The binder covers a largely helical surface of a bacterial twin-arginine translocation pathway signal protein, where leucine, isoleucine and aromatic side chains lie beside an arginine-rich patch. It is a 65-residue minibinder that meets this surface through helices 1 and 3. All structures and effects on binding here are computed, not measured, and may be mistaken.

Target: MTRREAVLQLATMLGATVVGPRLAAASFDLDLAQTGPFAADIALLDEIGDTILPSSDVPGAKAVGIGPFLAMMMTDCYTADEQVPLRAGLRRLDAEFTERFGTGFVSGSPADRTTYLNELDREQREQRLTQGAGAMPHYFRILKELTILGYFSSEVGATQALRYADVPGGYDGNAPYTRGDRAWFS

Starting binder: MTEQEAIRKIFKSFISSLIDYGTDATEADIERNIERYKKGISPENLRLTRLILKRMLATFKEMNS

In silico complex, binder last:
């Protein structure tokens, strides 16, 4: 088994391990995303996810289809009662962003989106410090958790992890981008 | 606990640490979460888990700095 194959198998296991067997096949249920209660929010969810994990030397979260993934996860892995605060949170996010910056979140600048989500991140962190055990997390914390999970469960995220660990000289032809072109960190 | 369940707990617990500490999260947080749940995980899957978590940490810090 090659290192790449083992990383892809582990990424598939992470999907099954964290979100259930349905995602073990490394595929999203697009019907559930596009017909469920969050279908109208996919464009907003794409931009939220891409602001949490933006493009850099590697593709950002929108490039891995994070919007449909978030819609599917909130529909499939949260109860109807839990979905109420998730929907209310998305409406609040877009309304407050519009009031502050004059445009909807999707139409805003990357800098304004980052500024606003940093404020939500402080809010969710403060809530976590004061809420009781077992209380439902802040809606933005849920979005961050699912975004990180979705990105690093994807084939793109798993492949990028392998490139950081590359030995000098790179590996076989399925690695079109060679060693030294990564700015991940040292 | 199965290997799959142990790996799940490592990732869930580390993602929670990442959100709690933001860009202050470190590789020590990776090792702490691995140590909590590593029992029953093969050496190869521990190595791959650590590799992915290091990449996740580095990427998260870059994207949120």

Each candidate makes substitutions in the parent sequence, meaning the best binder so far.

What does p.Asn64Asp do at the end of helix 3?

Prediction: It is expected to diminish binding. Binder Asn64 hydrogen-bonds to the backbone of target Ile52. Aspartate adds a charge and cannot donate such a bond, which may matter, but this candidate cannot be placed reliably enough to tell.

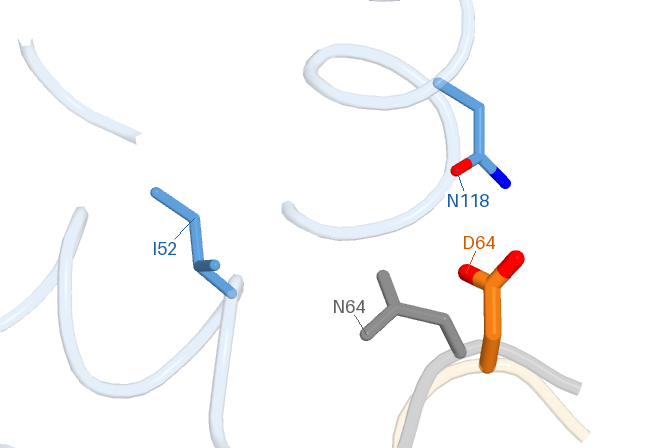
p.Asn64Asp is overlaid on the parent's pose near target Ile52 and Asn118, with the old side chain gray, the new one orange and target residues blue. Throughout, dashed lines are the polar contacts of just the one model drawn; only those that persist from model to model count as bonds in the text.

How does p.Ile19Val, in helix 1, affect binding?

Prediction: It is predicted to boost binding greatly and enters the parent sequence. Valine keeps isoleucine's contacts with target Arg141, Lys144 and Glu145, while binder Leu18 takes over the contact with target Ile148. Binder Ser16 loses its hydrogen bond to target Arg128. The smaller side chain may let the helix settle more comfortably.

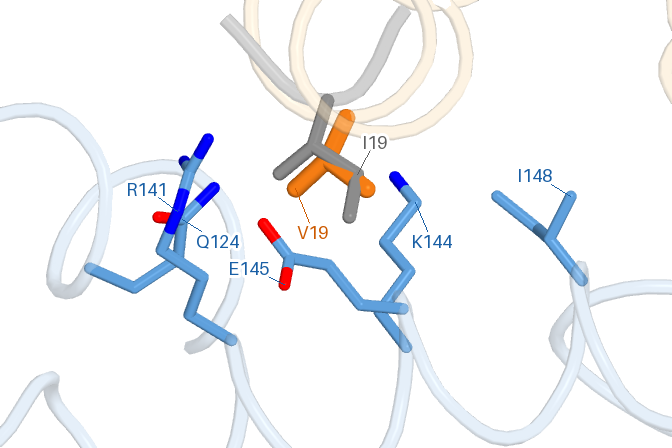
p.Ile19Val is shown with target Arg141, Lys144, Glu145 and Ile148.

What follows from p.Met63Ile, late in helix 3?

Prediction: The substitution is computed to be unfavorable. Isoleucine touches target Leu53, Val58 and Tyr151, as methionine does, and adds Pro54. These contacts do not explain the decline.

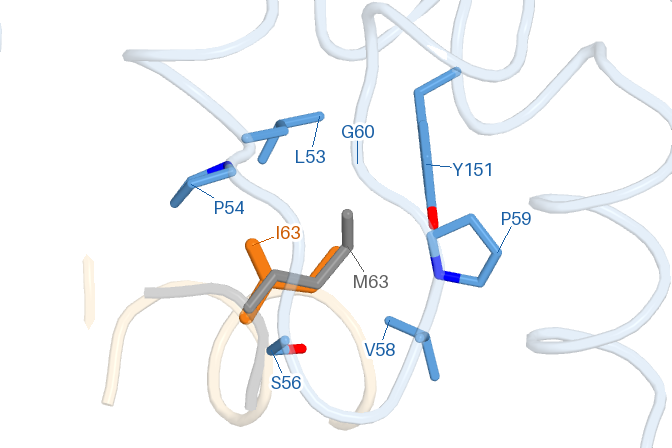
p.Met63Ile is shown with target Leu53, Pro54, Val58 and Tyr151.

What happens with p.Ile15Val in helix 1?

Prediction: Modelled binding is about the same, and the parent sequence keeps isoleucine. Valine still lies against target Glu145, Ile148 and Leu149 but no longer reaches Trp184, and binder Arg55 loses touch with target Ala161. Those lost contacts appear dispensable here.

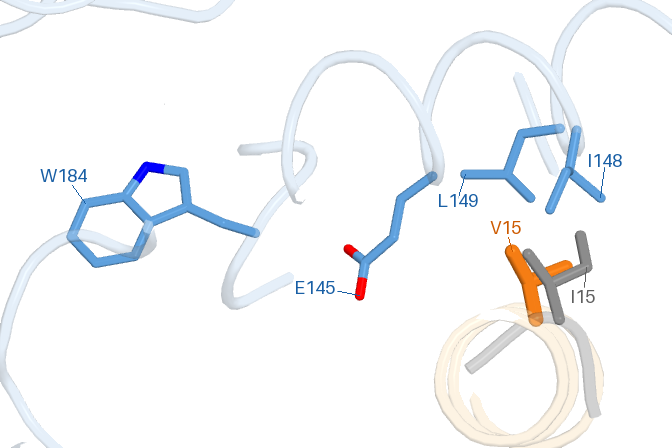
p.Ile15Val is shown with target Glu145, Ile148, Leu149 and Trp184.

How does p.Phe11Ile/p.Ile52Phe, spanning helices 1 and 3, fare?

Prediction: The pair is predicted to strengthen binding and is carried forward. Binder position 11 stays against target Leu14. At binder position 52, isoleucine touches only target Leu10, whereas phenylalanine also reaches Leu14, Phe152 and Ala161. Hydrogen bonds form from binder Arg8 to the target Thr17 backbone and from binder Ser16 to target Arg128. The ring plausibly fills a hydrophobic hollow, though neither substitution can be credited alone.

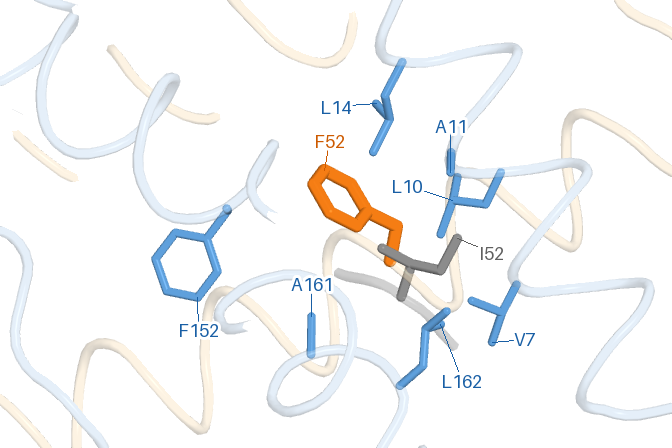
p.Ile52Phe is shown with target Leu10, Leu14, Phe152 and Ala161.

What is the effect of p.Ile15Met in helix 1?

Prediction: It is expected to weaken binding sharply. Isoleucine rests on target Glu145, Ile148 and Leu149, while the methionine candidate has no dependable bound arrangement. Since valine is tolerated, this site may need a compact side chain that branches near the backbone.

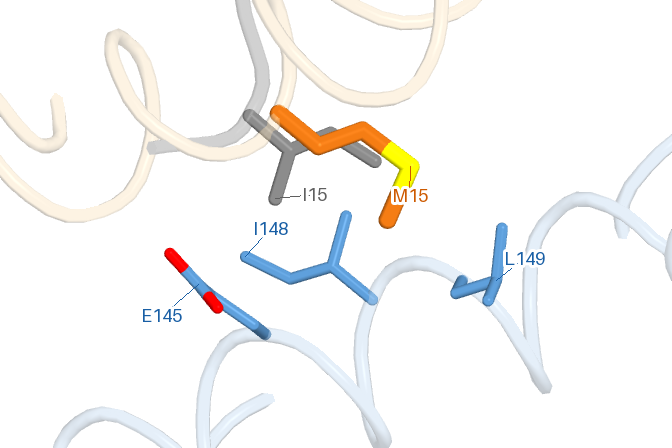
p.Ile15Met is shown with target Glu145, Ile148 and Leu149.

How does p.Met63Leu, in helix 3, compare with the parent sequence?

Prediction: Computed binding diminishes. Leucine retains the contacts with target Leu53, Val58 and Tyr151, but binder Phe52 parts from target Ala161. Together with the isoleucine result, this suggests that flexible, unbranched methionine fits the site better.

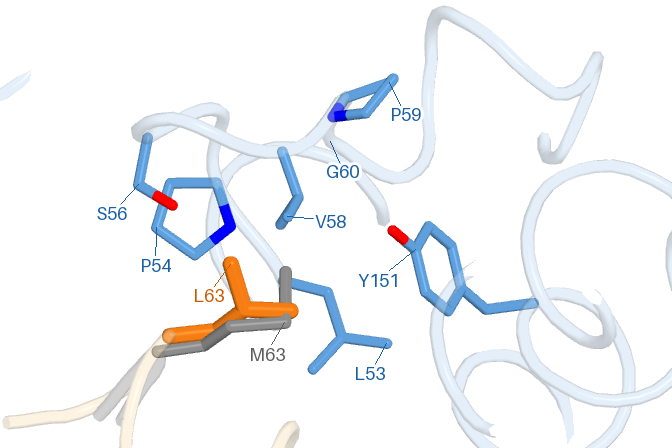
p.Met63Leu is shown with target Leu53, Val58 and Tyr151.

What does p.Arg55Asn do in the middle of helix 3?

Prediction: It is computed to be favorable and joins the parent sequence. Arginine touches target Ala161 but puts positive charge near target Arg163. Asparagine keeps that contact and hydrogen-bonds to the backbone of target Gly157 and Ala161. Binder Glu62 gains a salt bridge with target Arg163 and binder Met56 meets target Ile148, although binder Phe52 loses target Ala161. Reduced repulsion and the new hydrogen bonds probably both help.

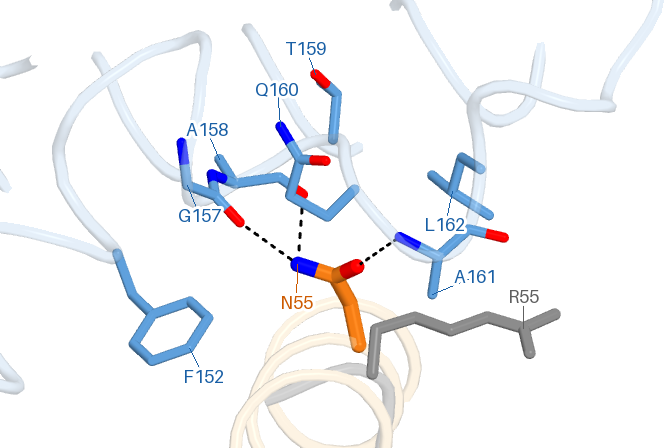
p.Arg55Asn is shown with target Gly157 and Ala161.

What comes of p.Arg8Gln, early in helix 1?

Prediction: Binding is expected to stay essentially level, so arginine remains. Glutamine still touches target Thr17 but lacks arginine's hydrogen bond to its backbone, and binder Met56 leaves target Ile148. That hydrogen bond seems to contribute little.

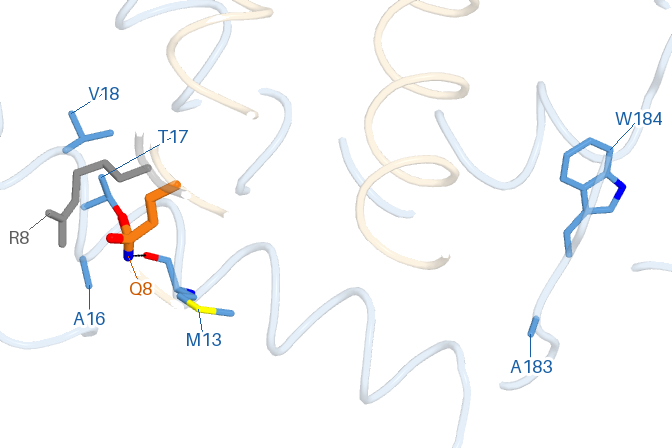
p.Arg8Gln is shown with target Met13, Thr17 and Val18.

With binder Asn55 now present, how does p.Met63Leu fare?

Prediction: It is again predicted to weaken binding. Leucine holds target Leu53, Val58 and Tyr151 but misses Pro54. Binder Val19 loses its backbone hydrogen bond to target Arg125, and binder Met56 its contact with target Ile148. The preference for methionine thus persists in both backgrounds.

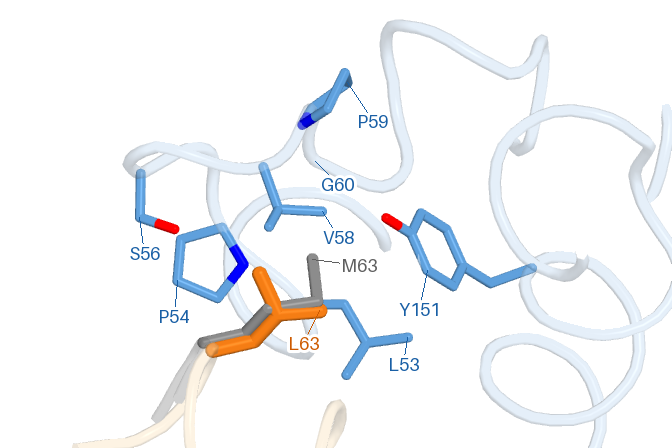
p.Met63Leu is shown with target Leu53, Pro54, Val58 and Tyr151.

What happens when helix 1 carries p.Val19Asn?

Prediction: The candidate is computed to be highly unfavorable. Asparagine stays against target Arg141 and Lys144 but gives up the Glu145 contact and the backbone hydrogen bond to Arg125. Binder Phe60 also separates from target Ile148. Charged residues have hydrocarbon stems, which may explain why a small nonpolar side chain suits these neighbors better than an amide.

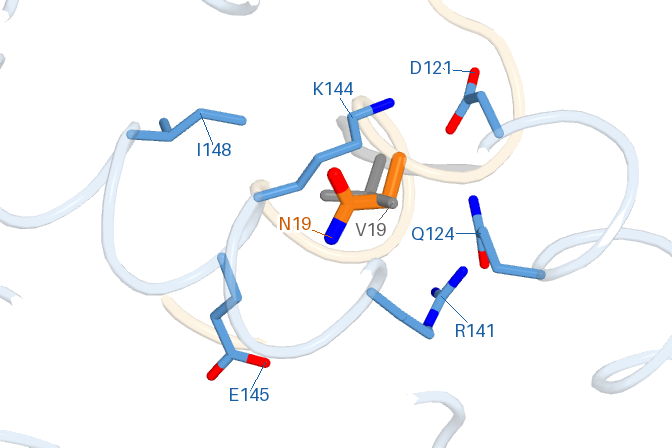
p.Val19Asn is shown with target Arg141, Lys144 and Glu145.

One position along, what does p.Asp20Glu do?

Prediction: It is predicted to diminish binding greatly. Both acids form salt bridges with target Arg128 and Arg141 and a backbone hydrogen bond to Arg125, but glutamate no longer nestles against Arg128. Hydrogen bonds from binder Arg8 to target Thr17 and binder Val19 to target Arg125 also vanish. The extra methylene may displace helix 1 even though charge is conserved.

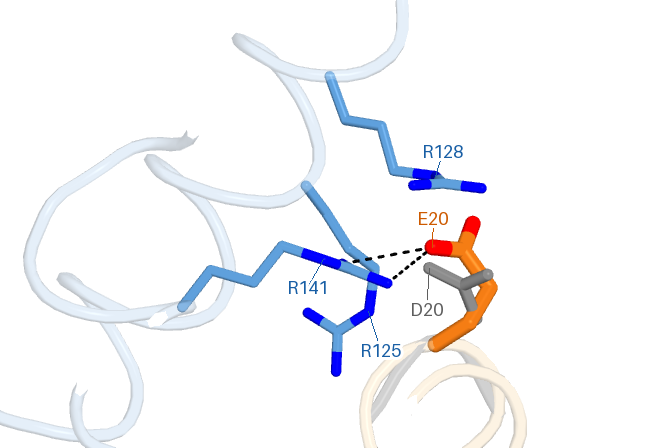
p.Asp20Glu is shown with target Arg125, Arg128 and Arg141.

How does p.Ile11Phe/p.Ile15Lys, within helix 1, change binding?

Prediction: Modelled binding weakens severely. In the parent sequence, binder Ile11 touches target Leu14, and binder Ile15 touches target Glu145, Ile148 and Leu149. The candidate's placement is too uncertain to assign contacts. Burying lysine's charge could be costly, or the restored ring could crowd binder Phe52, but the effects cannot be separated.

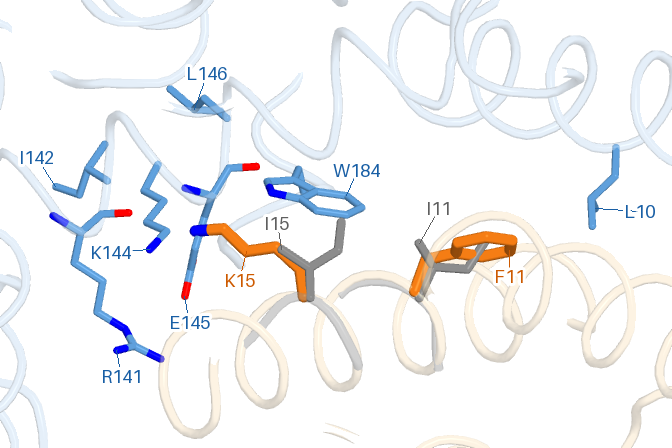
p.Ile11Phe/p.Ile15Lys is overlaid on the parent's pose near target Leu10, Glu145 and Trp184.

What results from p.Leu48Val/p.Asn64Tyr in helix 3?

Prediction: The pair is computed to be unfavorable. Binder position 48 trades target Leu10 for Ala6. Tyrosine lies against target Ile52 and hydrogen-bonds to its backbone, where asparagine now only grazes the surface. Binder Asn45 gains contacts with target Gln9 and Met13, but binder Phe52 loses target Leu14 and binder Arg8 loses its bond to target Thr17. The losses may outweigh the gains, with neither substitution singly accountable on this evidence.

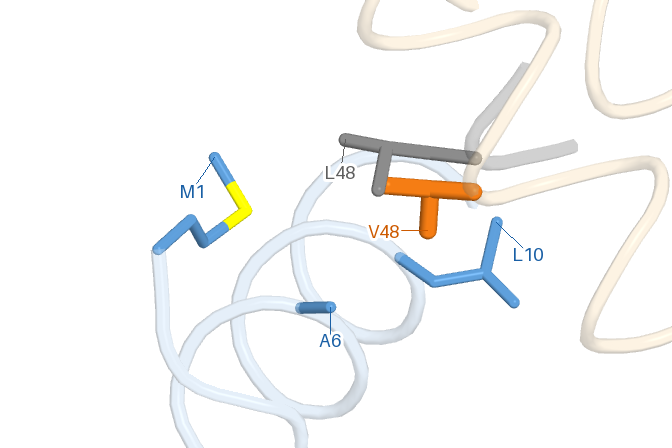
p.Leu48Val is shown with target Ala6 and Leu10.

What does p.Phe60Gln do in helix 3?

Prediction: It is expected to weaken binding substantially. Phenylalanine contacts target Leu53 and Ile148, whereas glutamine merely brushes Ile148. Binder Leu18 also loses target Ile148, and binder Val19 and Asp20 lose their backbone hydrogen bonds to target Arg125, although binder Gln4 reaches target Thr17. The ring probably provides a hydrophobic anchor that steadies both helices.

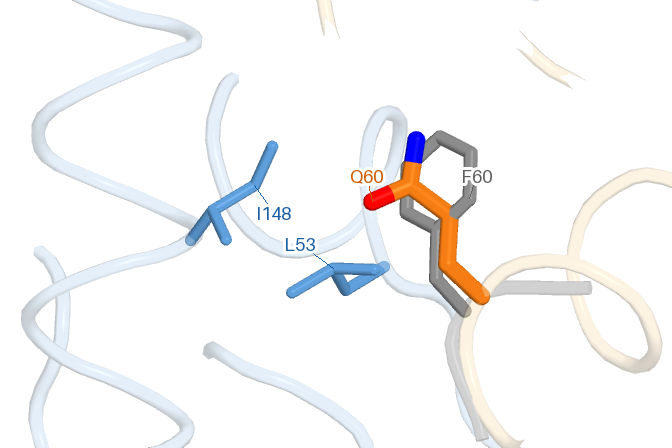
p.Phe60Gln is shown with target Leu53 and Ile148.

The best candidate overall carries p.Phe11Ile/p.Ile19Val/p.Ile52Phe/p.Arg55Asn. It is predicted to bind far more strongly than the starting binder, with a confidently modelled interface.

Its sequence: MTEQEAIRKIIKSFISSLVDYGTDATEADIERNIERYKKGISPENLRLTRLFLKNMLATFKEMNS

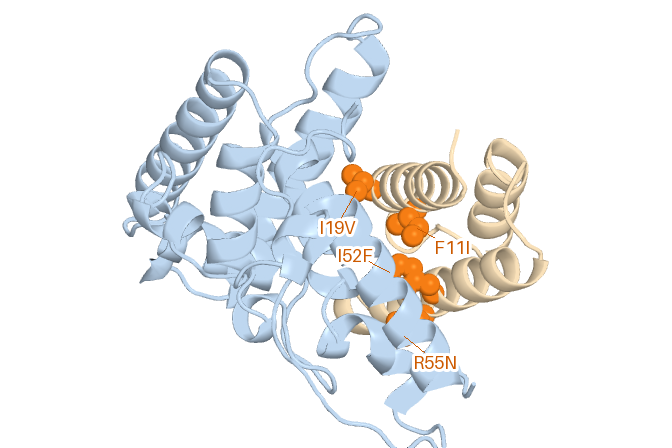
The whole complex has the target in pale blue, the binder in pale orange and side chains that differ from the start as orange spheres.

For this target, the predictions favor compact, branched hydrophobic residues on binder helix 1: isoleucine or valine at position 15 against target Ile148 and Leu149, and valine at position 19 against target Arg141, Lys144 and Glu145. Beside them, the short acid of binder Asp20 suits the arginine patch. On binder helix 3, they favor Phe52 (paired with Ile11) and Phe60 for hydrophobic packing, neutral Asn55 for hydrogen bonds to the target backbone, and flexible Met63.

They disfavor a longer side chain at binder position 15 or 20, extra bulk at 19, an amide at 19 or 60, branching at 63 and, with less structural support, an acid at 64. Positive charge near target Arg163 also appears best avoided.